# Variants of a minibinder against a SocA-like Panacea domain protein

The target is an antitoxin SocA-like Panacea domain-containing protein from Bacteroidota.

Target sequence: MPYSAITIAAAFVQKGIDEGNPMTQMKLQKLVYFAHGYNLAKRNEPLINEEVQAWKFGPVIPAIYNDYKRYGREPISSFDQVESVYCFGFNDSVLDKDAIEALDYTWKATAHLSASDLSAWTHKHGSPWAEVYNPKDMSIPIKKESIRQYFRNFLFPNE

Starting binder sequence: QSYLDQVHFLLLDLLDVVPDSEIKEKAFDLIRKNADLFKSIGFNISVEDFEGIDDPGEMADRFMEIVKSQNLSNEAIKKITDALYEEFILN

Predicted complex (target, then binder):
Amino acid sequence: MPYSAITIAAAFVQKGIDEGNPMTQMKLQKLVYFAHGYNLAKRNEPLINEEVQAWKFGPVIPAIYNDYKRYGREPISSFDQVESVYCFGFNDSVLDKDAIEALDYTWKATAHLSASDLSAWTHKHGSPWAEVYNPKDMSIPIKKESIRQYFRNFLFPNE
Amino acid sequence: QSYLDQVHFLLLDLLDVVPDSEIKEKAFDLIRKNADLFKSIGFNISVEDFEGIDDPGEMADRFMEIVKSQNLSNEAIKKITDALYEEFILN
């Protein structure tokens, strides 16, 4: 730990395929963001290597956008071609046990939520996105400490 | 990462959060409500550009094709992004 964002995204994609709940790119962005924030809050460790950026409509991990934009809006029900980095779901041959726990928690907490619910959640007042988003600037990095503090307050309010 | 990527990401986000049945009407309202703004920034778009297109995903692809084809300034693209947000998210 940490991992490339593509490795973590691929794990959620495969999980969705395996469970008949295929992911869209937009949902992947929220799930990978949540898993990263969860791991920062629980372990003070980043889950992904890449920075999360504040785009107009939420926190975005650009590496995921660049790799998955070719799917448009469509749920990802199979990989059309070999990705440069693959993860076969939530298994310990690629991910350590702490990463698997973060992905499992995230999946249980968010996989059933609508895209609208996930979008609304990332835009809440006081969120890491809301703290830095400025319509005059493109792609402002969201600090890991802002993400960590927000997720600690959200997930572990009495700690 | 470009402002065009942010427009594309926004369209994908709107397709996920806005009911499909509302997309075409909101797209036409966007064009009608912002006609003066779009003219002022050199963005040539009309409801006729979507003639024969009913699928929201195809509408988004067509919208991106039009934006890309017109070699707009970053400032123009930002104003288009703001108009999209206003029509689809704030309304």

All structures and shifts in binding described here are computed predictions, and none has been checked by experiment.

1. Asp5Phe, in the binder's helix 1, is predicted to bind more weakly than the starting design, which remains the running best. Asp5 rests against target Tyr65 and hydrogen-bonds to it. Phenylalanine keeps the packing and reaches target Trp55, but cannot make that bond. The hydrogen bonds from binder Gln1 to target Asn66 and from binder Gln6 to target Ser139 also disappear, suggesting that the added ring does not repay the polar contacts it costs.

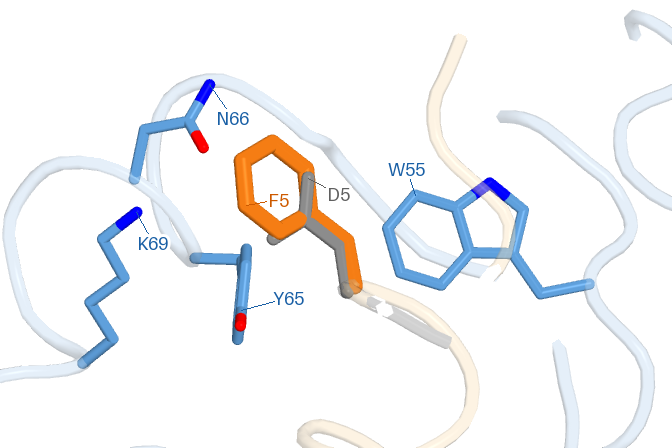
Asp5Phe, with the old side chain in gray, the new one in orange, and target Trp55, Tyr65, Asn66 and Lys69 in blue. Only one of the repeated predictions is pictured each time, with dashes for its possible hydrogen bonds; only those that persist from model to model count as bonds in the text.

2. Asp16Asn, farther along helix 1, weakens predicted binding. Aspartate lies against target Met26 and Ala115, whereas the neutral amide touches only Met26. The backbone hydrogen bond between neighboring binder Leu15 and target Arg73 is also lost. The two side chains are similar in shape, so a shift in how this end of the helix sits may be responsible.

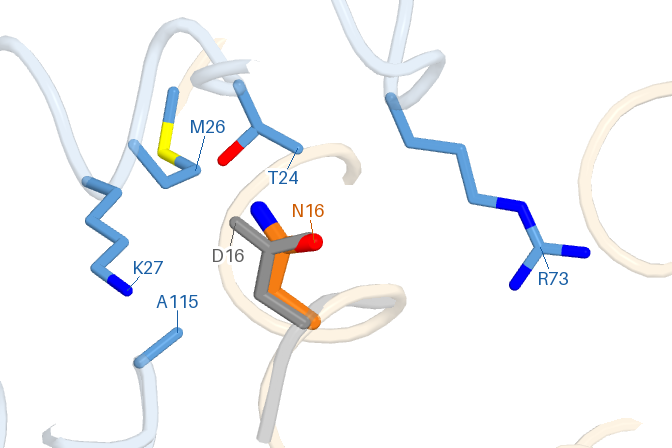
Asp16Asn beside target Thr24, Met26, Arg73 and Ala115.

3. Leu12Asn/Asp16Val is predicted to bind far more weakly. In the running best, both helix 1 residues cover target Met26, with Leu12 also meeting target Gly72 and Asp16 meeting target Ala115. The mutant cannot be placed reliably on the target, so its contacts are unknown. Replacing leucine with a polar amide beside methionine is a plausible cause, though the two changes cannot be separated.

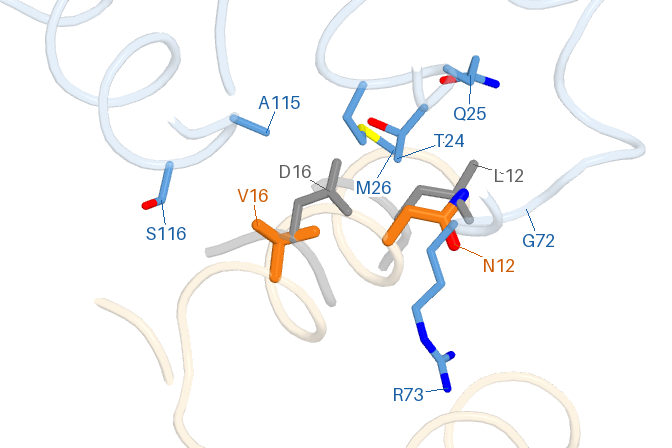
Leu12Asn/Asp16Val with target Met26, Gly72, Arg73 and Ala115.

4. With Phe9Ile/Leu12Ser, predicted binding is much weaker. Binder Phe9 normally sits among target Met26, Gln29, Trp55, Val60 and Tyr65, and binder Leu12 extends that largely nonpolar contact one helical turn away. No trustworthy bound arrangement emerges for the mutant. Shrinking both side chains together probably removes too much of the helix's hydrophobic face.

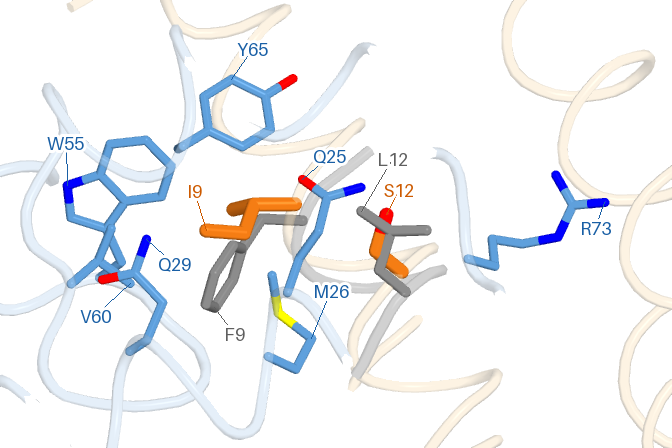
Phe9Ile/Leu12Ser among target Met26, Gln29, Trp55, Val60 and Tyr65.

5. Val17Leu, in helix 1, leaves predicted binding about the same. Valine and leucine both rest on target Ser116, and the longer side chain finds no additional partner. The running best keeps Val17.

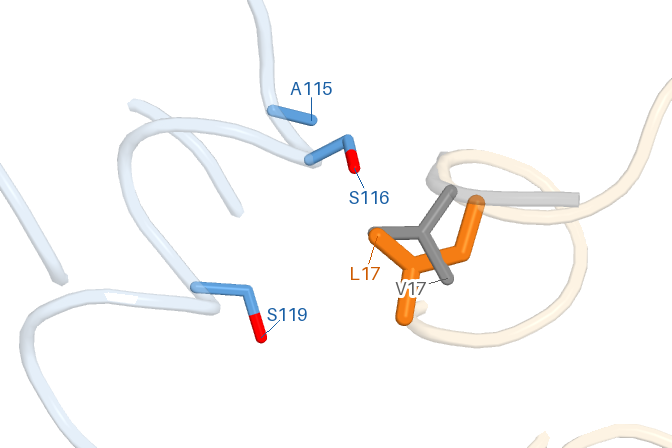
Val17Leu near target Ala115, Ser116 and Ser119.

6. Gln1Ile/Tyr85Val is predicted to bind more weakly. At the binder's N-terminus, isoleucine stays on target Trp55 and adds Pro62, but gives up the hydrogen bond to Asn66. In helix 4, tyrosine spans target Lys56 and Phe57, while the shorter valine reaches only Phe57. Binder Asp5 and Gln6 also lose their hydrogen bonds to target Tyr65 and Ser139. The penalty could come from the missing polar contacts, the reduced packing or both.

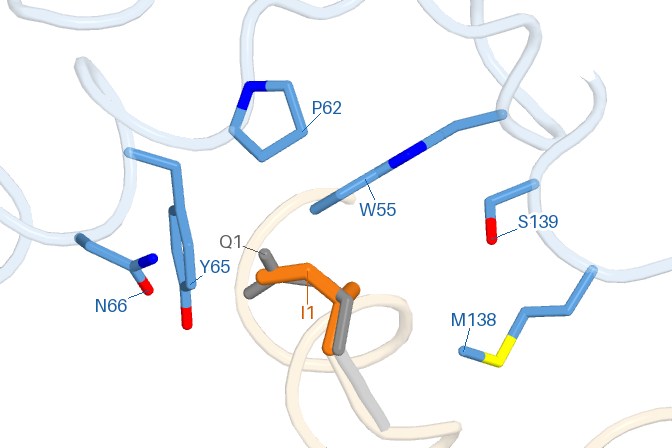
Gln1Ile with target Trp55, Pro62, Tyr65 and Asn66.

7. Gln6His, in helix 1, is predicted to bind more tightly and becomes the running best. Like glutamine, histidine contacts target Trp55 and Met138 and hydrogen-bonds to Ser139. It also packs against Ser139 and bonds to the backbone of Met138. A flat ring with polar nitrogens may fit this target loop more closely. The gain comes despite the loss of the backbone hydrogen bond between binder Leu15 and target Arg73.

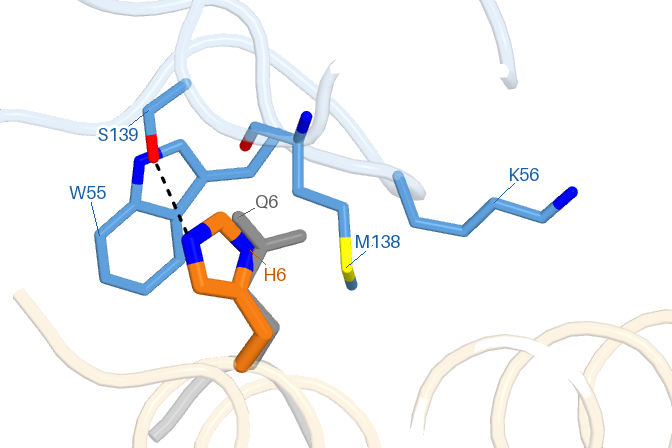
Gln6His beside target Trp55, Lys56, Met138 and Ser139.

8. Asp5Glu/Leu12Ala, made on the His6 design, causes a large drop in predicted binding. Glutamate still touches target Tyr65, but lacks the hydrogen bond to it and the salt bridge to target Lys69 that aspartate makes in this background. Alanine retains target Met26 but falls short of Gly72, and binder Gln1 lets go of target Trp55 and Asn66. New contacts, including a salt bridge from binder Asp13 to target Lys30, do not compensate. Both the longer acid and the smaller hydrophobic side chain may contribute.

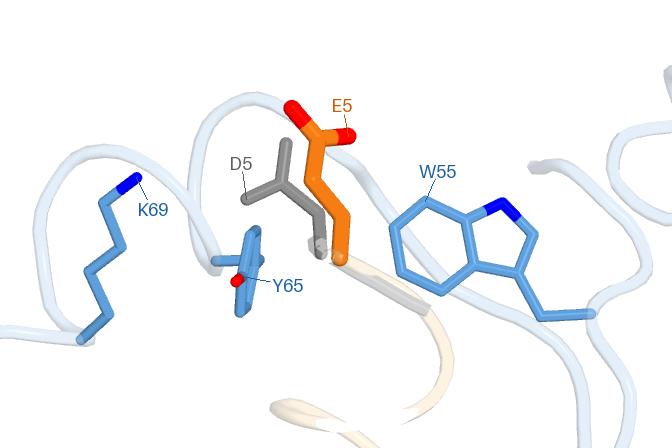
Asp5Glu with target Trp55, Tyr65 and Lys69.

9. Gln1Leu/Tyr85Trp is predicted to bind far more weakly. Leucine spreads over target Trp55, Pro62 and Tyr65, but cannot hydrogen-bond to Asn66 as glutamine does. Tryptophan covers target Lys56 and Phe57, as tyrosine does, while nearby binder Thr81 loses contact with that lysine and binder Ile89 with that phenylalanine. The bond from binder His6 to target Ser139 goes too. The bulky indole may displace its helix 4 neighbors, though its effect is not isolated.

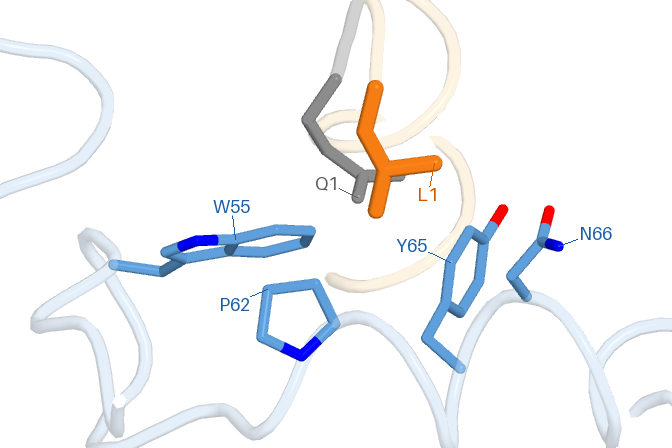
Gln1Leu near target Trp55, Pro62, Tyr65 and Asn66.

10. Leu10Gly, in the middle of helix 1, is predicted to bind far more tightly and is carried forward with His6. Leucine presses on target Phe57, which glycine only grazes. Binder Phe9 now reaches that ring, binder Asp13 pairs with target Lys30, and binder Leu15 recovers its backbone hydrogen bond to target Arg73. The salt bridge from binder Asp5 to target Lys69 is lost. Glycine usually destabilizes a helix, but here removing the side chain seems to let the surrounding residues settle onto the target.

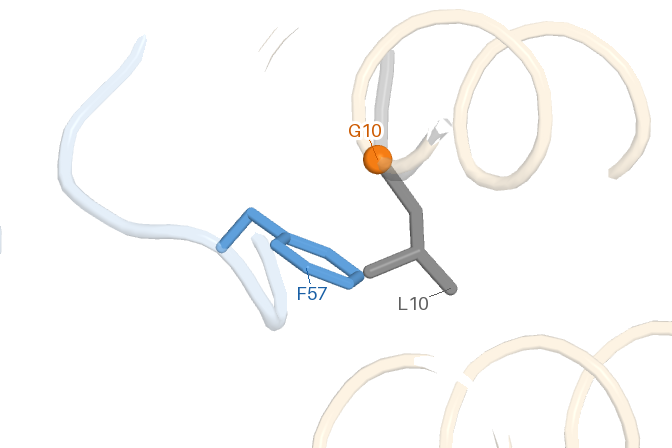
Leu10Gly next to target Phe57.

11. For Asp16Leu/Lys78Met, the prediction is weaker binding. Leucine preserves the contacts with target Met26 and Ala115, but not the hydrogen bond that Asp16 now makes to target Thr24. In helix 4, methionine stays against target Lys136 and Met138 but loses lysine's packing on Pro135 and its bond to that residue's backbone. The salt bridge to target Lys30 and the backbone bond to target Arg73 also vanish. These polar losses together may explain the decline, with neither change singled out.

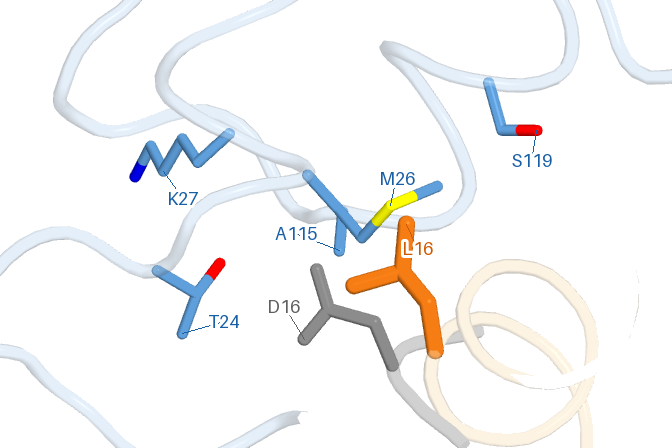
Asp16Leu beside target Thr24, Met26, Lys27 and Ala115.

12. Asp16Phe is predicted to bind about as tightly as the running best and is not kept. The ring lies against target Met26, Lys27 and Ala115, giving up the hydrogen bond to Thr24. Binder Asp13 loses its salt bridge to target Lys30, and binder Val17 leaves target Ala115 and Ser116. Aromatic packing may offset these losses, so a negative charge does not appear essential at position 16.

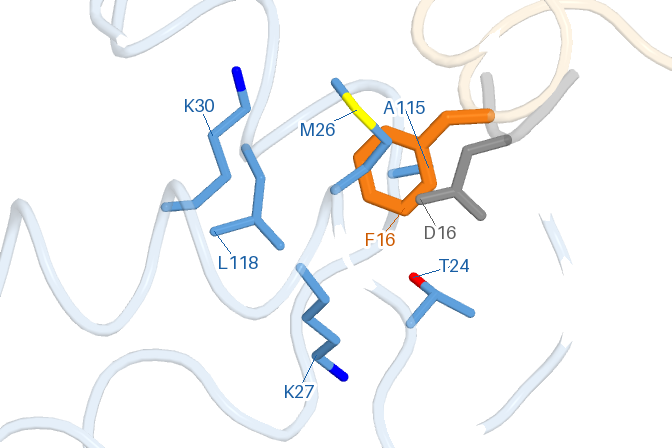
Asp16Phe among target Thr24, Met26, Lys27, Lys30 and Ala115.

13. Leu15Asp/Ile89Val lowers predicted affinity. In helix 1, aspartate remains against target Arg73, with a salt bridge in place of Leu15's backbone hydrogen bond. In helix 4, valine touches target Phe57 as isoleucine does, and binder Leu14 now meets that ring too. The contacts do not readily explain the result, although exposed salt bridges often add little because both charges must shed water.

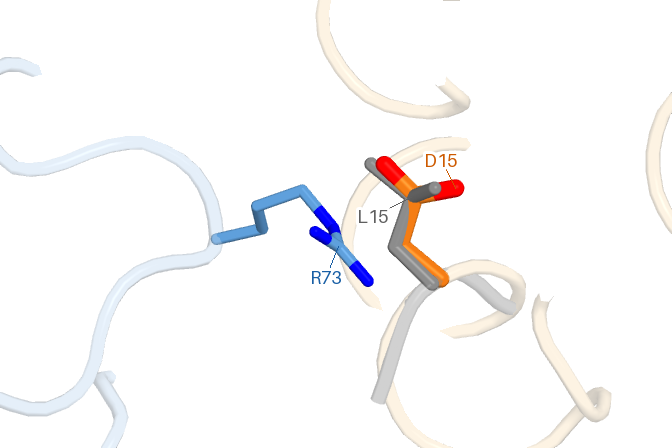
Leu15Asp next to target Arg73.

14. Leu14Ile/Thr81Glu is predicted to bind more tightly, and both changes join the running best. In helix 1, Leu14 has no lasting target contact, whereas isoleucine leans on target Phe57. In helix 4, glutamate keeps threonine's contacts with target Lys56 and Phe57 but leaves Met138. Binder Lys78 moves its hydrogen bond from the backbone of target Pro135 to Tyr133, and binder His6 loses its bond to the backbone of target Met138. Fuller packing around Phe57 may help, as may an acid near Lys56, though Glu81 forms no salt bridge. Neither change can be credited alone.

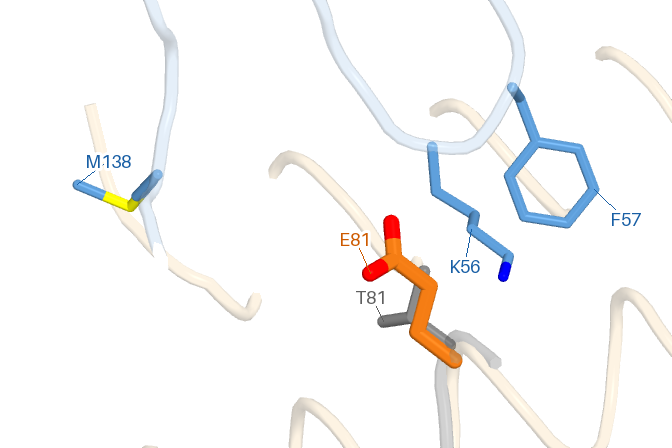
Thr81Glu with target Lys56, Phe57 and Met138.

15. Asp29Glu makes no appreciable difference to predicted binding and is not retained. Neither acid at this helix 2 position makes persistent contact with the target, which fits the neutral result.

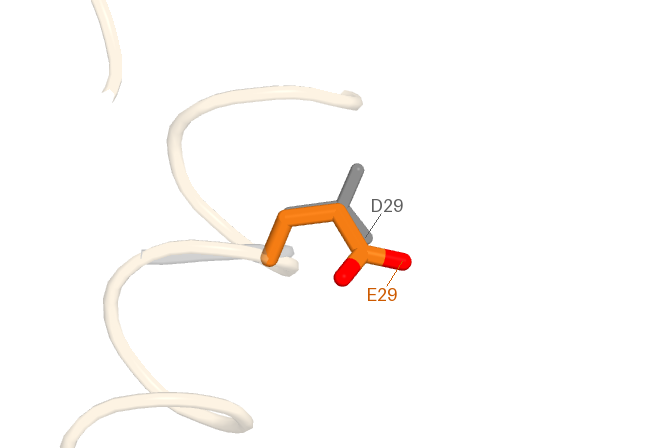
Asp29Glu, with no target residue close enough to be drawn.

16. His6Gln, which restores the starting residue, leaves predicted binding essentially unchanged, so His6 stays. Glutamine keeps the contact with target Trp55 and the hydrogen bond to Ser139, but not the packing against Met138 and Ser139. Histidine's advantage in mutant 7 thus seems to depend on background, perhaps because its bond to the backbone of target Met138 is already absent from the running best.

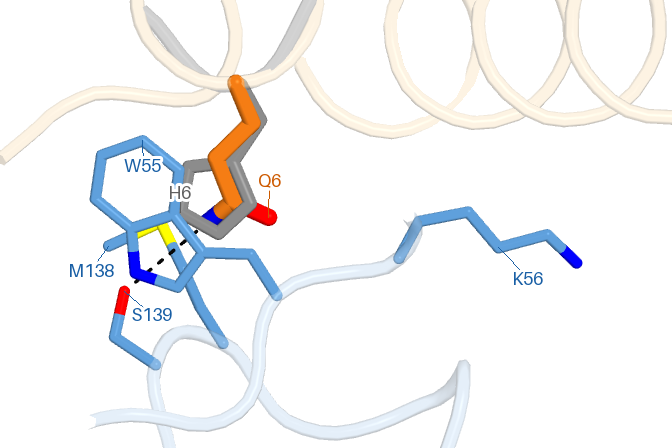
His6Gln beside target Trp55, Lys56, Met138 and Ser139.

17. Phe9Ile/Leu12Trp is predicted to bind about as well as the running best and is not carried forward. Isoleucine holds on to target Met26, Trp55 and Tyr65 but loses Gln29, Phe57 and Val60. Tryptophan leaves target Met26, keeps Gly72 and extends to Gln25, Lys69 and Arg73. That arginine loses its bond to binder Leu15 but gains a backbone hydrogen bond with binder Gly57 and a salt bridge with binder Asp61. Binder Asp16 comes away from target Met26 and Ala115. The contrast with Phe9Ile/Leu12Ser suggests that bulk at position 12 can make up for a smaller residue at position 9, although the backgrounds differ.

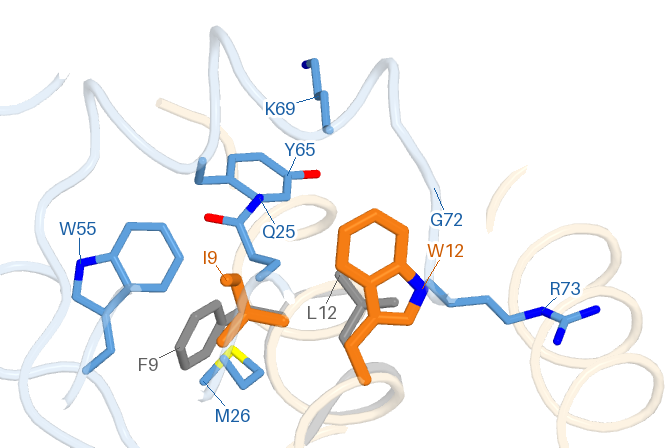
Phe9Ile/Leu12Trp among target Gln25, Met26, Trp55, Tyr65, Lys69, Gly72 and Arg73.

The best design overall is mutant 14, which carries Gln6His/Leu10Gly/Leu14Ile/Thr81Glu and is predicted to bind far more tightly than the start, with a confidently modelled interface.

Final binder sequence: QSYLDHVHFGLLDILDVVPDSEIKEKAFDLIRKNADLFKSIGFNISVEDFEGIDDPGEMADRFMEIVKSQNLSNEAIKKIEDALYEEFILN

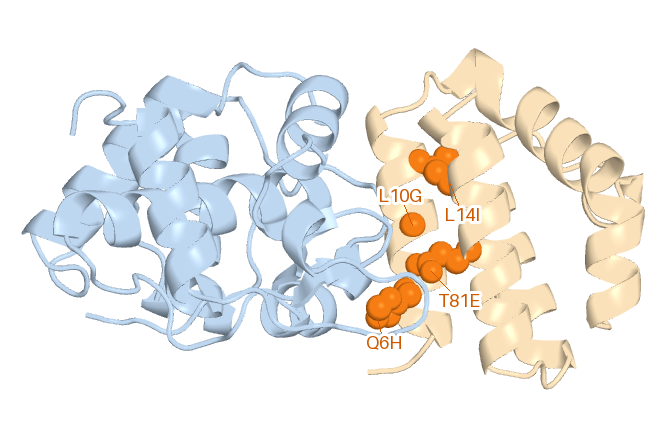
The whole final complex, with the target in pale blue, the binder in pale orange and the side chains that differ from the start as orange spheres.

The predictions favor a binder whose helix 1 lays a hydrophobic face across target Met26, Trp55, Val60 and Tyr65. Binder Phe9 and Leu12 supply that face, and isoleucine paired with tryptophan does comparably well. Around target Phe57, the preference is for glycine over leucine at binder position 10, the largest single predicted gain, with packing provided by binder Phe9, Ile14, Glu81, Tyr85 and Ile89. Ile14 and Glu81 are supported only as a pair.

At the edges, the predictions favor well-placed polar groups: binder Gln1 toward target Asn66, Asp5 toward target Tyr65, and histidine or glutamine at position 6 toward target Ser139. Binder Asp13, Asp20 and Asp82 pair with target Lys30, Arg73 and Lys56, respectively, though none of these acids is varied. Binder position 16 accepts aspartate or phenylalanine, and position 17 valine or leucine.

The predictions disfavor phenylalanine at binder position 5 and asparagine at 16. On the less direct evidence of paired changes, they also argue against small or polar residues at 12, aliphatic residues at 1 combined with replacement of Tyr85, and the pairs Asp16Leu/Lys78Met and Leu15Asp/Ile89Val.